# Changing an antibody Fv against a DUF302 protein

The target was a DUF302 domain-containing protein from Chloroflexota, possibly a single domain of it: MSDSTVELRTLLHLPVESALQQVRAALHAEGFIIVADVDVQALLRQQLATQFYPYWLLGVCDGDLMYRMLEVDPRLGLYLPHTVVVHDTGEGIEVHIQDPGIVLTPAAPPELVAAVEAARARFGRVIAALGAVPT

The starting binder was an antibody Fv: VH: EVQLVESGGGLVQPGGSLRLSCAASGYTFSYYLINWVRQAPGKGLEWMGWINTYDGETIYADSVKGRFTFSLDTSKSTAYLQMNSLRAEDTAVYYCARHRPPIAKMYWGQGTLVTVSS VL: DIQMTQSPSSLSASVGDRVTITCKASQNVYKGLAWYQQKPGKAPKALIYSASKLQSGVPYRFSGSGSGTDFTLTISSLQPEDFATYYCQQVFKEIYTFGQGTKVEIK

Predicted complex (target, then binder):
Amino acid sequence: MSDSTVELRTLLHLPVESALQQVRAALHAEGFIIVADVDVQALLRQQLATQFYPYWLLGVCDGDLMYRMLEVDPRLGLYLPHTVVVHDTGEGIEVHIQDPGIVLTPAAPPELVAAVEAARARFGRVIAALGAVPT
Amino acid sequence: EVQLVESGGGLVQPGGSLRLSCAASGYTFSYYLINWVRQAPGKGLEWMGWINTYDGETIYADSVKGRFTFSLDTSKSTAYLQMNSLRAEDTAVYYCARHRPPIAKMYWGQGTLVTVSS
Amino acid sequence: DIQMTQSPSSLSASVGDRVTITCKASQNVYKGLAWYQQKPGKAPKALIYSASKLQSGVPYRFSGSGSGTDFTLTISSLQPEDFATYYCQQVFKEIYTFGQGTKVEIK
């Protein structure tokens, strides 16, 4: 990897609804679509009758990357869709994107490696765009 | 510093009504639930319910459901407890306390005394 | 509703004693438990949050342990200012409940 310092996490100083809006917009701007949207706070209340802090799981995908992964190995579907976590830390809203490189082995084809590194760069730009939002 | 100040307590006759206030300062009001807790003389602590300061959702203990109502004035960072149809057994010190779920870290006010007697 | 049962209801102890108070929940409350100290005429003071975490400004002689249904507050060496009533409270289920209290008295 030519740049192992790509940041996939940032802290936003916004209300959670505004932070989610910004996250969705930044993902869309990089060509990702959101295919899953899980409100963990609501889910834990439903299942356990407990109050929790705002916590969201977003499943995001890119068709080209998904196709290339599944073409190499259909079991890589275990790593899809890519997860974005948005949660309230009490000091701000943390956004954390799953590193797509978790699917790489030493035996990974060069085409998959290239697609994963391109996706990592796009996620890095999402994080950078979110870090530029005024507080 | 976090500060919660209850006010509005006093003497009231059975069947009467009273509104208590909980004025909050030193923190972002909408981030924390406000709990109401009471303690009758010589008795233990009794949780009455909470109000979510972000969206106004309320949960009440069975003992006060129907007679007591929580509300907010977010512009004043203040929670209210409206008590109706008061009974002698409602005589207590009333506290507000705030925390942020799932963390059980409470900050308490100093309390206000409500006495219900004829 | 979750019932919280404290043991003992009261105890007598001397300065320097190790004091242990237990709190049992009728259902799993994970680590959603707090301990409070209350002196006569005063508001409760938070000691322990999330079962084992010490509240700011609370002396290190106080500690909490447990998860699930069984919880313990320990005072390692009782001091004169520790004679008070202690309460546990579960804040996991959205209907919160207090234990009945434990009065710690001078022997």

Numbering runs sequentially along each chain, without an antibody scheme. All structures and binding outcomes here were predicted by computation, and none was measured.

## The site

The site included three target stretches: L12 to E17, Q41 to P54, and D88 to I93. Initially, heavy-chain R100 formed a salt bridge with target D88, while heavy-chain E57 and light-chain E94 paired with target R45. Each mutant was built on, and compared with, the best design so far, called the baseline.

## Heavy-chain Y54→W

In CDR-H2, Y54 lay against target E17 and hydrogen-bonded to it. The change produced tighter predicted binding and entered the baseline.

Tryptophan covered target V16 and E17 without that bond. Heavy-chain F29 gained contact with target L14 and P15, and heavy-chain S30 bonded to the target G90 backbone, so the benefit may have come from better seating of CDR-H1.

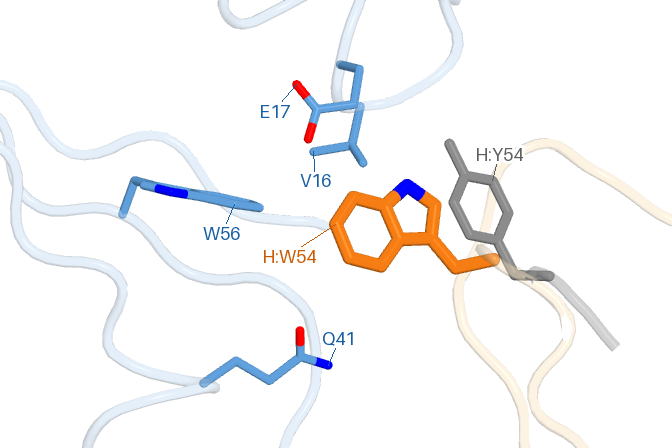
Heavy-chain Y54→W, with the old side chain gray, the new one orange, and target V16, E17, Q41 and W56 blue. Each close-up shows one of several predicted models, with close polar atoms joined by dashes; a bond that most other predictions lack is treated as absent in the text.

## Heavy-chain P102→M

In CDR-H3, P102 rested on target F52 and Y53. The predicted binding outlook was strongly negative, and the baseline stood.

The mutant could not be placed reliably on the target. Proline restricts the backbone and may have shaped the loop to fit these aromatic rings.

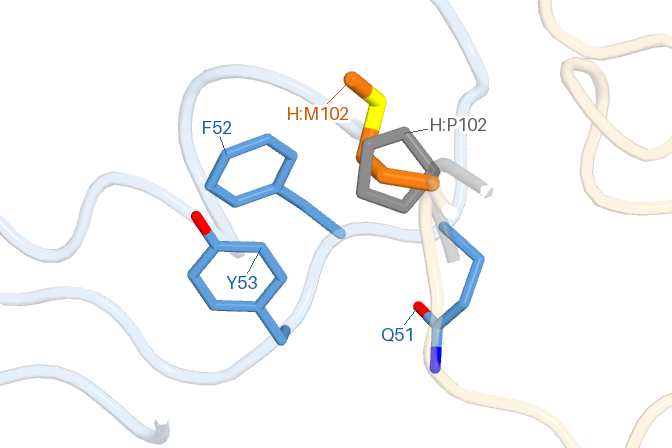
Heavy-chain P102→M beside target Q51, F52 and Y53.

## Heavy-chain Y31→E and P101→T

In CDR-H1, Y31 touched target F52, Y53 and P54 and hydrogen-bonded to Q51 and D88. Heavy-chain P101 met target Q51 and F52 and shared a backbone bond with Y53. After both changes, predicted affinity was far lower, and neither was kept.

No dependable complex emerged. Lost aromatic packing, a looser loop or added negative charge near target D88 could each have contributed.

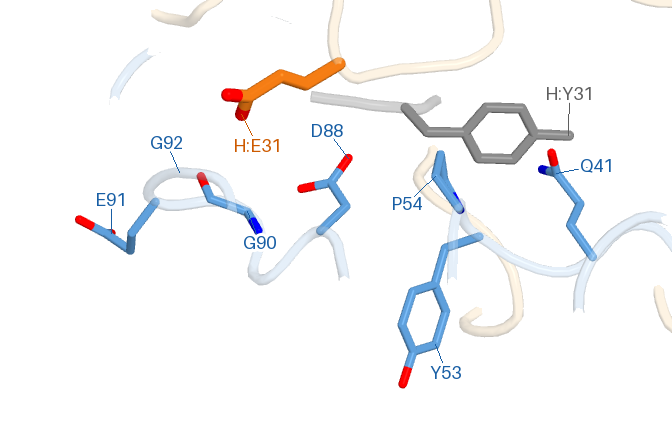
Heavy-chain Y31→E near target Y53, P54 and D88.

## Heavy-chain W54→N

The baseline's W54 leaned on target V16 and E17. Asparagine produced much tighter predicted binding and was carried forward.

N54 only grazed target V16, P54 and D88, but heavy-chain Y31 gained a hydrogen bond to the target F52 backbone. A small side chain perhaps let CDR-H1 settle better than either aromatic had allowed.

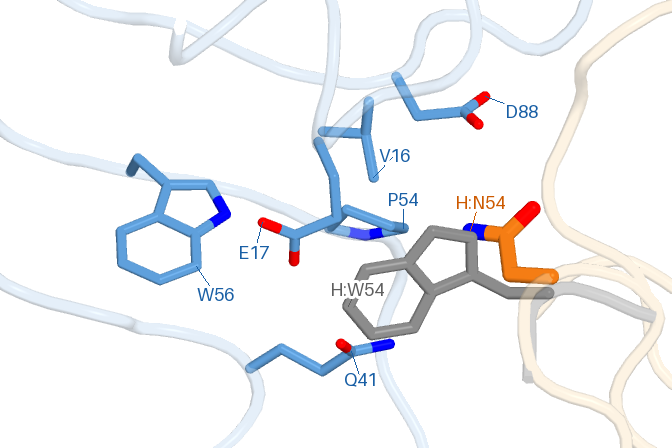
Heavy-chain W54→N among target V16, E17, P54 and D88.

## Heavy-chain E57→D and light-chain F92→N

E57 paired with target R45, while F92, in CDR-L3, packed against target L48 and T50. The pair's computed binding outlook was sharply negative, so the baseline remained.

D57 preserved the salt bridge. N92 kept a backbone bond to target T50 and added another hydrogen bond, but lost the packing. Heavy-chain Y31 and light-chain E94 also lost their bonds to target Q51. Uncovering the target's leucine plausibly hurt, although neither change was tested alone.

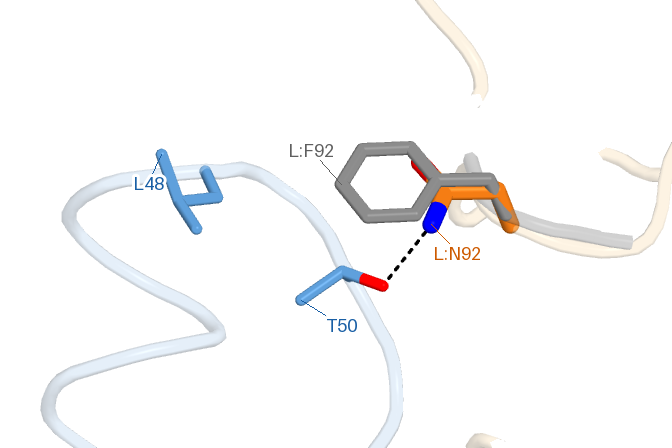
Light-chain F92→N beside target L48 and T50.

## Heavy-chain R100→F

In CDR-H3, R100 held target D88 through a salt bridge and a bond to its backbone, and lay along target Y53, T89 and G90. After the change, expected affinity was lower, and arginine stayed.

Phenylalanine touched all four residues but made neither polar interaction. Heavy-chain Y31 lost its bond to target F52, although heavy-chain P101 gained one to target Y53. Packing apparently could not replace the charge pairing.

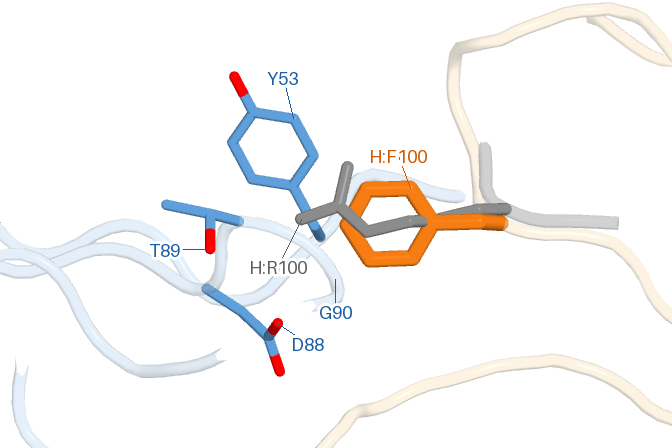
Heavy-chain R100→F with target Y53, D88, T89 and G90.

## Heavy-chain Y31→R and light-chain F92→M

Y31 engaged target Q51 through P54, plus D88, and light-chain F92 covered target L48 and T50. Together the changes produced much weaker modelled binding and were dropped.

M92 retained the old contacts. R31 left the target's aromatic stretch for a salt bridge with D88 and a bond to the L14 backbone, while heavy-chain S30 and Y32 lost their bonds to target G90. That rearrangement seemed the likelier cause, though it was not isolated.

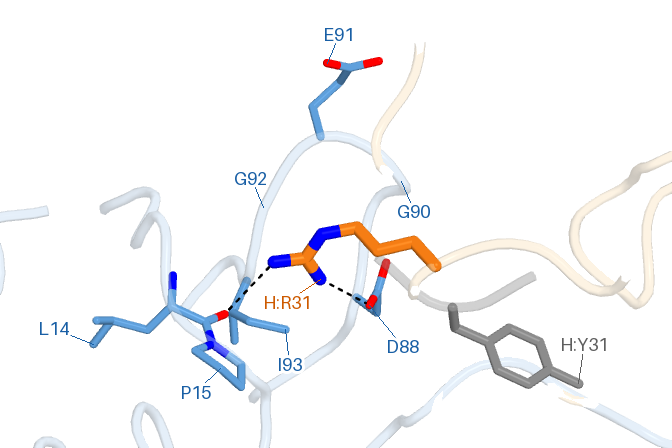
Heavy-chain Y31→R near target L14, D88, G90 and G92.

## Heavy-chain S30→N and R100→N

S30 touched target G90 and bonded to its backbone, while R100 supplied the salt bridge to target D88. The predicted binding outlook was strongly negative, leaving the baseline in place.

N30 reproduced serine's contacts, but N100 made no lasting ones, and heavy-chain Y31 lost its bond to target F52. Asparagine probably lacked the reach and charge useful at position 100.

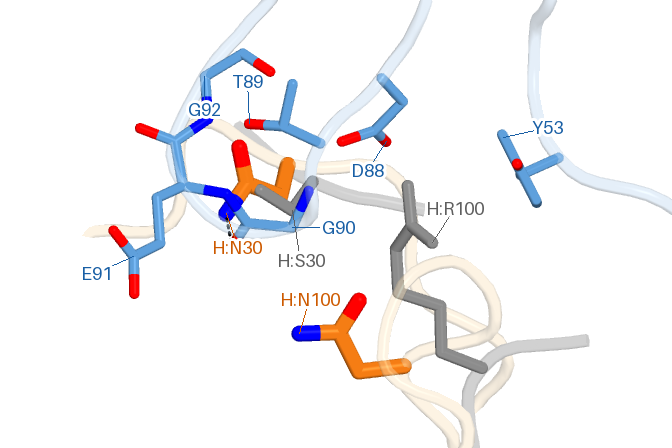
Heavy-chain S30→N and R100→N with target Y53, D88, T89 and G90.

## Heavy-chain W50→N

In CDR-H2, W50 rested against target Q51. After the change, predicted affinity was about the same, and the baseline kept tryptophan.

N50 had no stable contact, and target Q51 lost its hydrogen bonds with heavy-chain Y31 and light-chain E94. Both the ring and those bonds therefore appeared dispensable here.

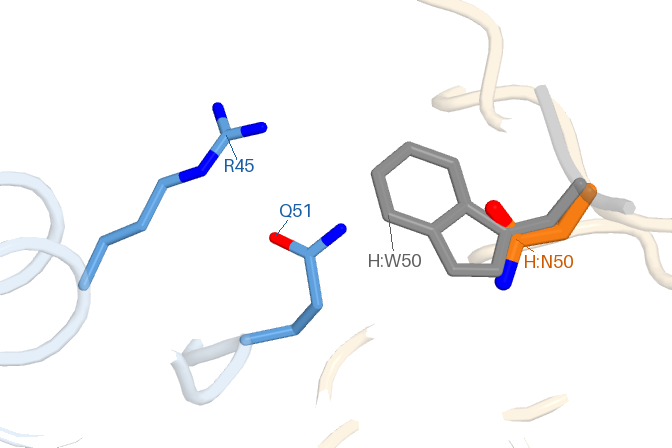
Heavy-chain W50→N beside target R45 and Q51.

## Heavy-chain F29→K and Y31→R

F29 covered target L14 and P15, and Y31 spanned target Q51 through P54 and bonded to D88. The changes produced weaker predicted binding and were discarded.

K29 made no persistent contact, R31 merely brushed target P15, V16 and D88, and neighbouring contacts with target G90 were lost. Removing tyrosine again offered a plausible explanation, though lysine's share remained unknown.

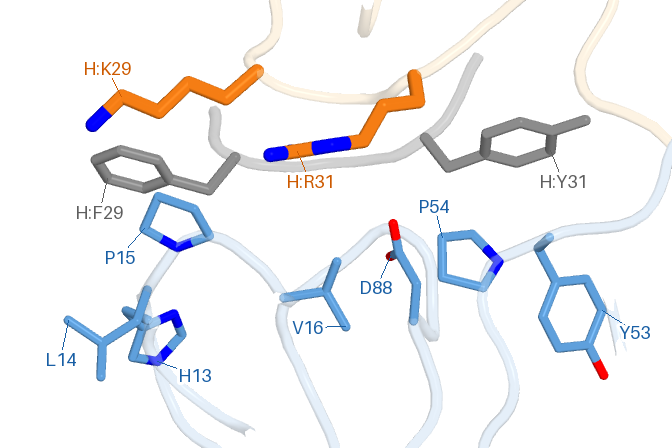
Heavy-chain F29→K and Y31→R near target L14, P15, Y53 and D88.

## Heavy-chain W50→E

W50 still packed against target Q51. With glutamate, the computed binding outlook was sharply negative, and the baseline held.

The mutant had no trustworthy bound position. Since asparagine had been tolerated, charge was a likelier problem than lost bulk. Glutamate may have been poorly solvated or repelled by the binder's acids around target R45.

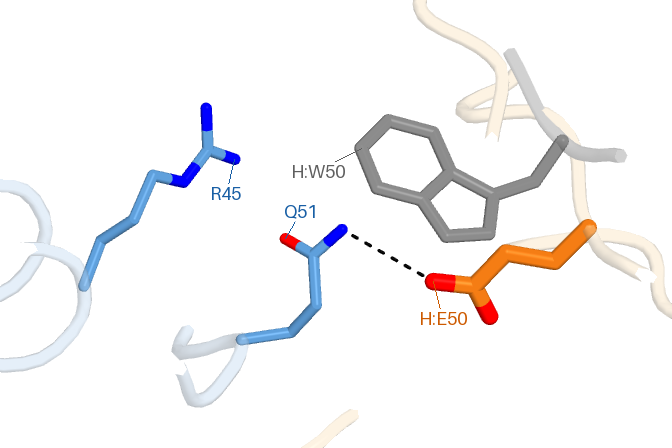
Heavy-chain W50→E beside target R45 and Q51.

## Heavy-chain F29→N and S30→Y

F29 lay on target L14 and P15, whereas S30 reached only target G90. After both changes, predicted affinity was higher, and this mutant became the baseline.

N29 made no lasting contact. Y30 bonded to the target L14 backbone and packed against target L14, D88 and G90 through I93, while heavy-chain Y32 gained packing against target G90. Glycines leave backbone exposed for a flat ring, so tyrosine plausibly helped by bridging two target stretches, although the changes came together.

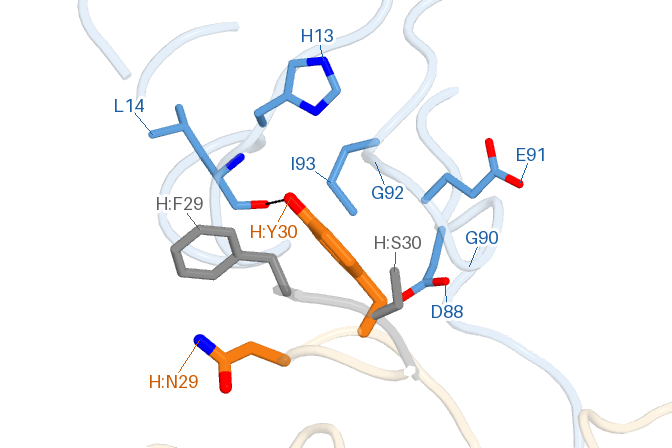
Heavy-chain F29→N and S30→Y with target L14, D88 and G90 through I93.

## Heavy-chain Y31→I

Y31 now packed against target F52, Y53, P54 and D88, with hydrogen bonds to Q51, F52 and D88. Isoleucine produced far weaker predicted binding and was not kept.

I31 retained contact with target Y53 and P54 and its backbone bond to D88, but lost Q51 and F52. Hydrophobicity alone seemed a poor substitute for tyrosine's long ring and hydroxyl.

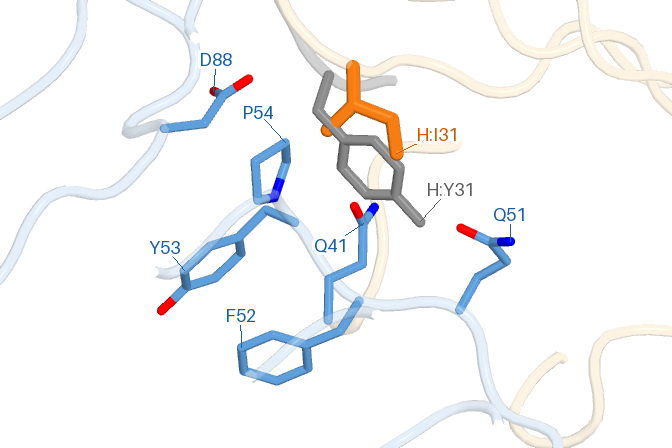
Heavy-chain Y31→I with target Q51 through P54 and D88.

## Heavy-chain Y30→S and light-chain I95→V

Y30 linked target L14 with the G90 loop, while light-chain I95 had no regular target contact. The modelled binding outlook was negative, so both original residues stayed.

Serine reached only target G90, and heavy-chain Y32 lost its hold there. This supported a contribution from tyrosine, although an indirect effect of valine could not be excluded.

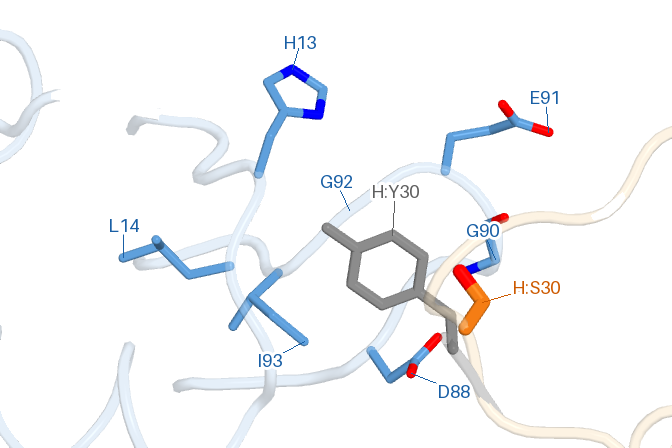
Heavy-chain Y30→S near target L14, D88 and G90 through I93.

## Heavy-chain Y30→I and light-chain K93→I

Y30 bridged the same two stretches, and light-chain K93 bonded to the target L48 backbone. After these changes, expected affinity was lower, and the baseline remained.

I30 touched only target G90 and E91, and heavy-chain Y32 again lost target G90. Light-chain I93 traded the hydrogen bond for packing against target A49. Either change could have caused the decline.

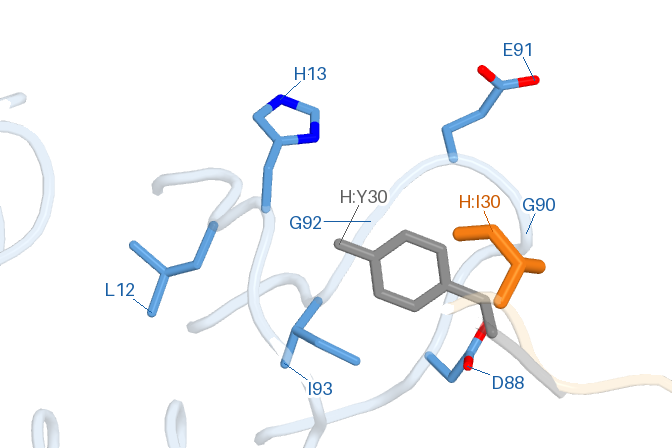
Heavy-chain Y30→I near target D88, G90 and E91.

## The resulting design

The best design carried heavy-chain F29→N, S30→Y and Y54→N, and was predicted to bind far better than the start: VH: EVQLVESGGGLVQPGGSLRLSCAASGYTNYYYLINWVRQAPGKGLEWMGWINTNDGETIYADSVKGRFTFSLDTSKSTAYLQMNSLRAEDTAVYYCARHRPPIAKMYWGQGTLVTVSS VL: DIQMTQSPSSLSASVGDRVTITCKASQNVYKGLAWYQQKPGKAPKALIYSASKLQSGVPYRFSGSGSGTDFTLTISSLQPEDFATYYCQQVFKEIYTFGQGTKVEIK

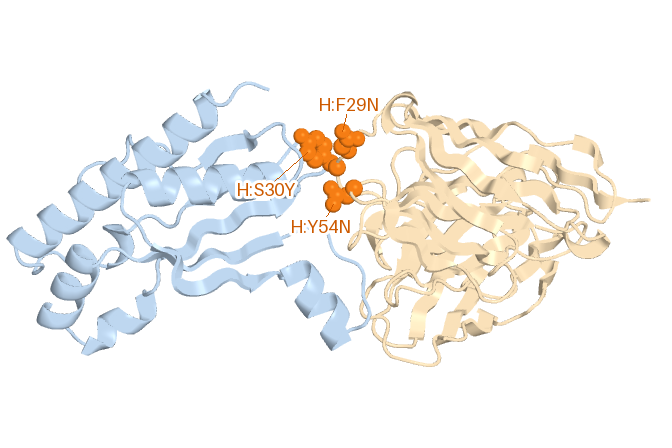
The final complex, with the target pale blue, the binder pale orange and the changed side chains as orange spheres.

## What this target wanted

The predictions favored tyrosines at heavy-chain 30 and 31, combining ring packing with hydrogen bonds around target L14, G90 and F52. They also favored arginine at heavy-chain 100 opposite target D88, proline at heavy-chain 102 against target F52 and Y53, and a small asparagine over aromatics at heavy-chain 54. Support for keeping heavy-chain E57 and P101 and light-chain F92 and K93 was less direct, coming only from paired changes.

The predictions disfavored glutamate at heavy-chain 50, uncharged replacements for heavy-chain R100, and every mutant that removed heavy-chain Y30, Y31, P101 or P102. A new salt bridge or hydrogen bond did not rescue mutants that had given up aromatic packing at heavy-chain 31 or light-chain 92.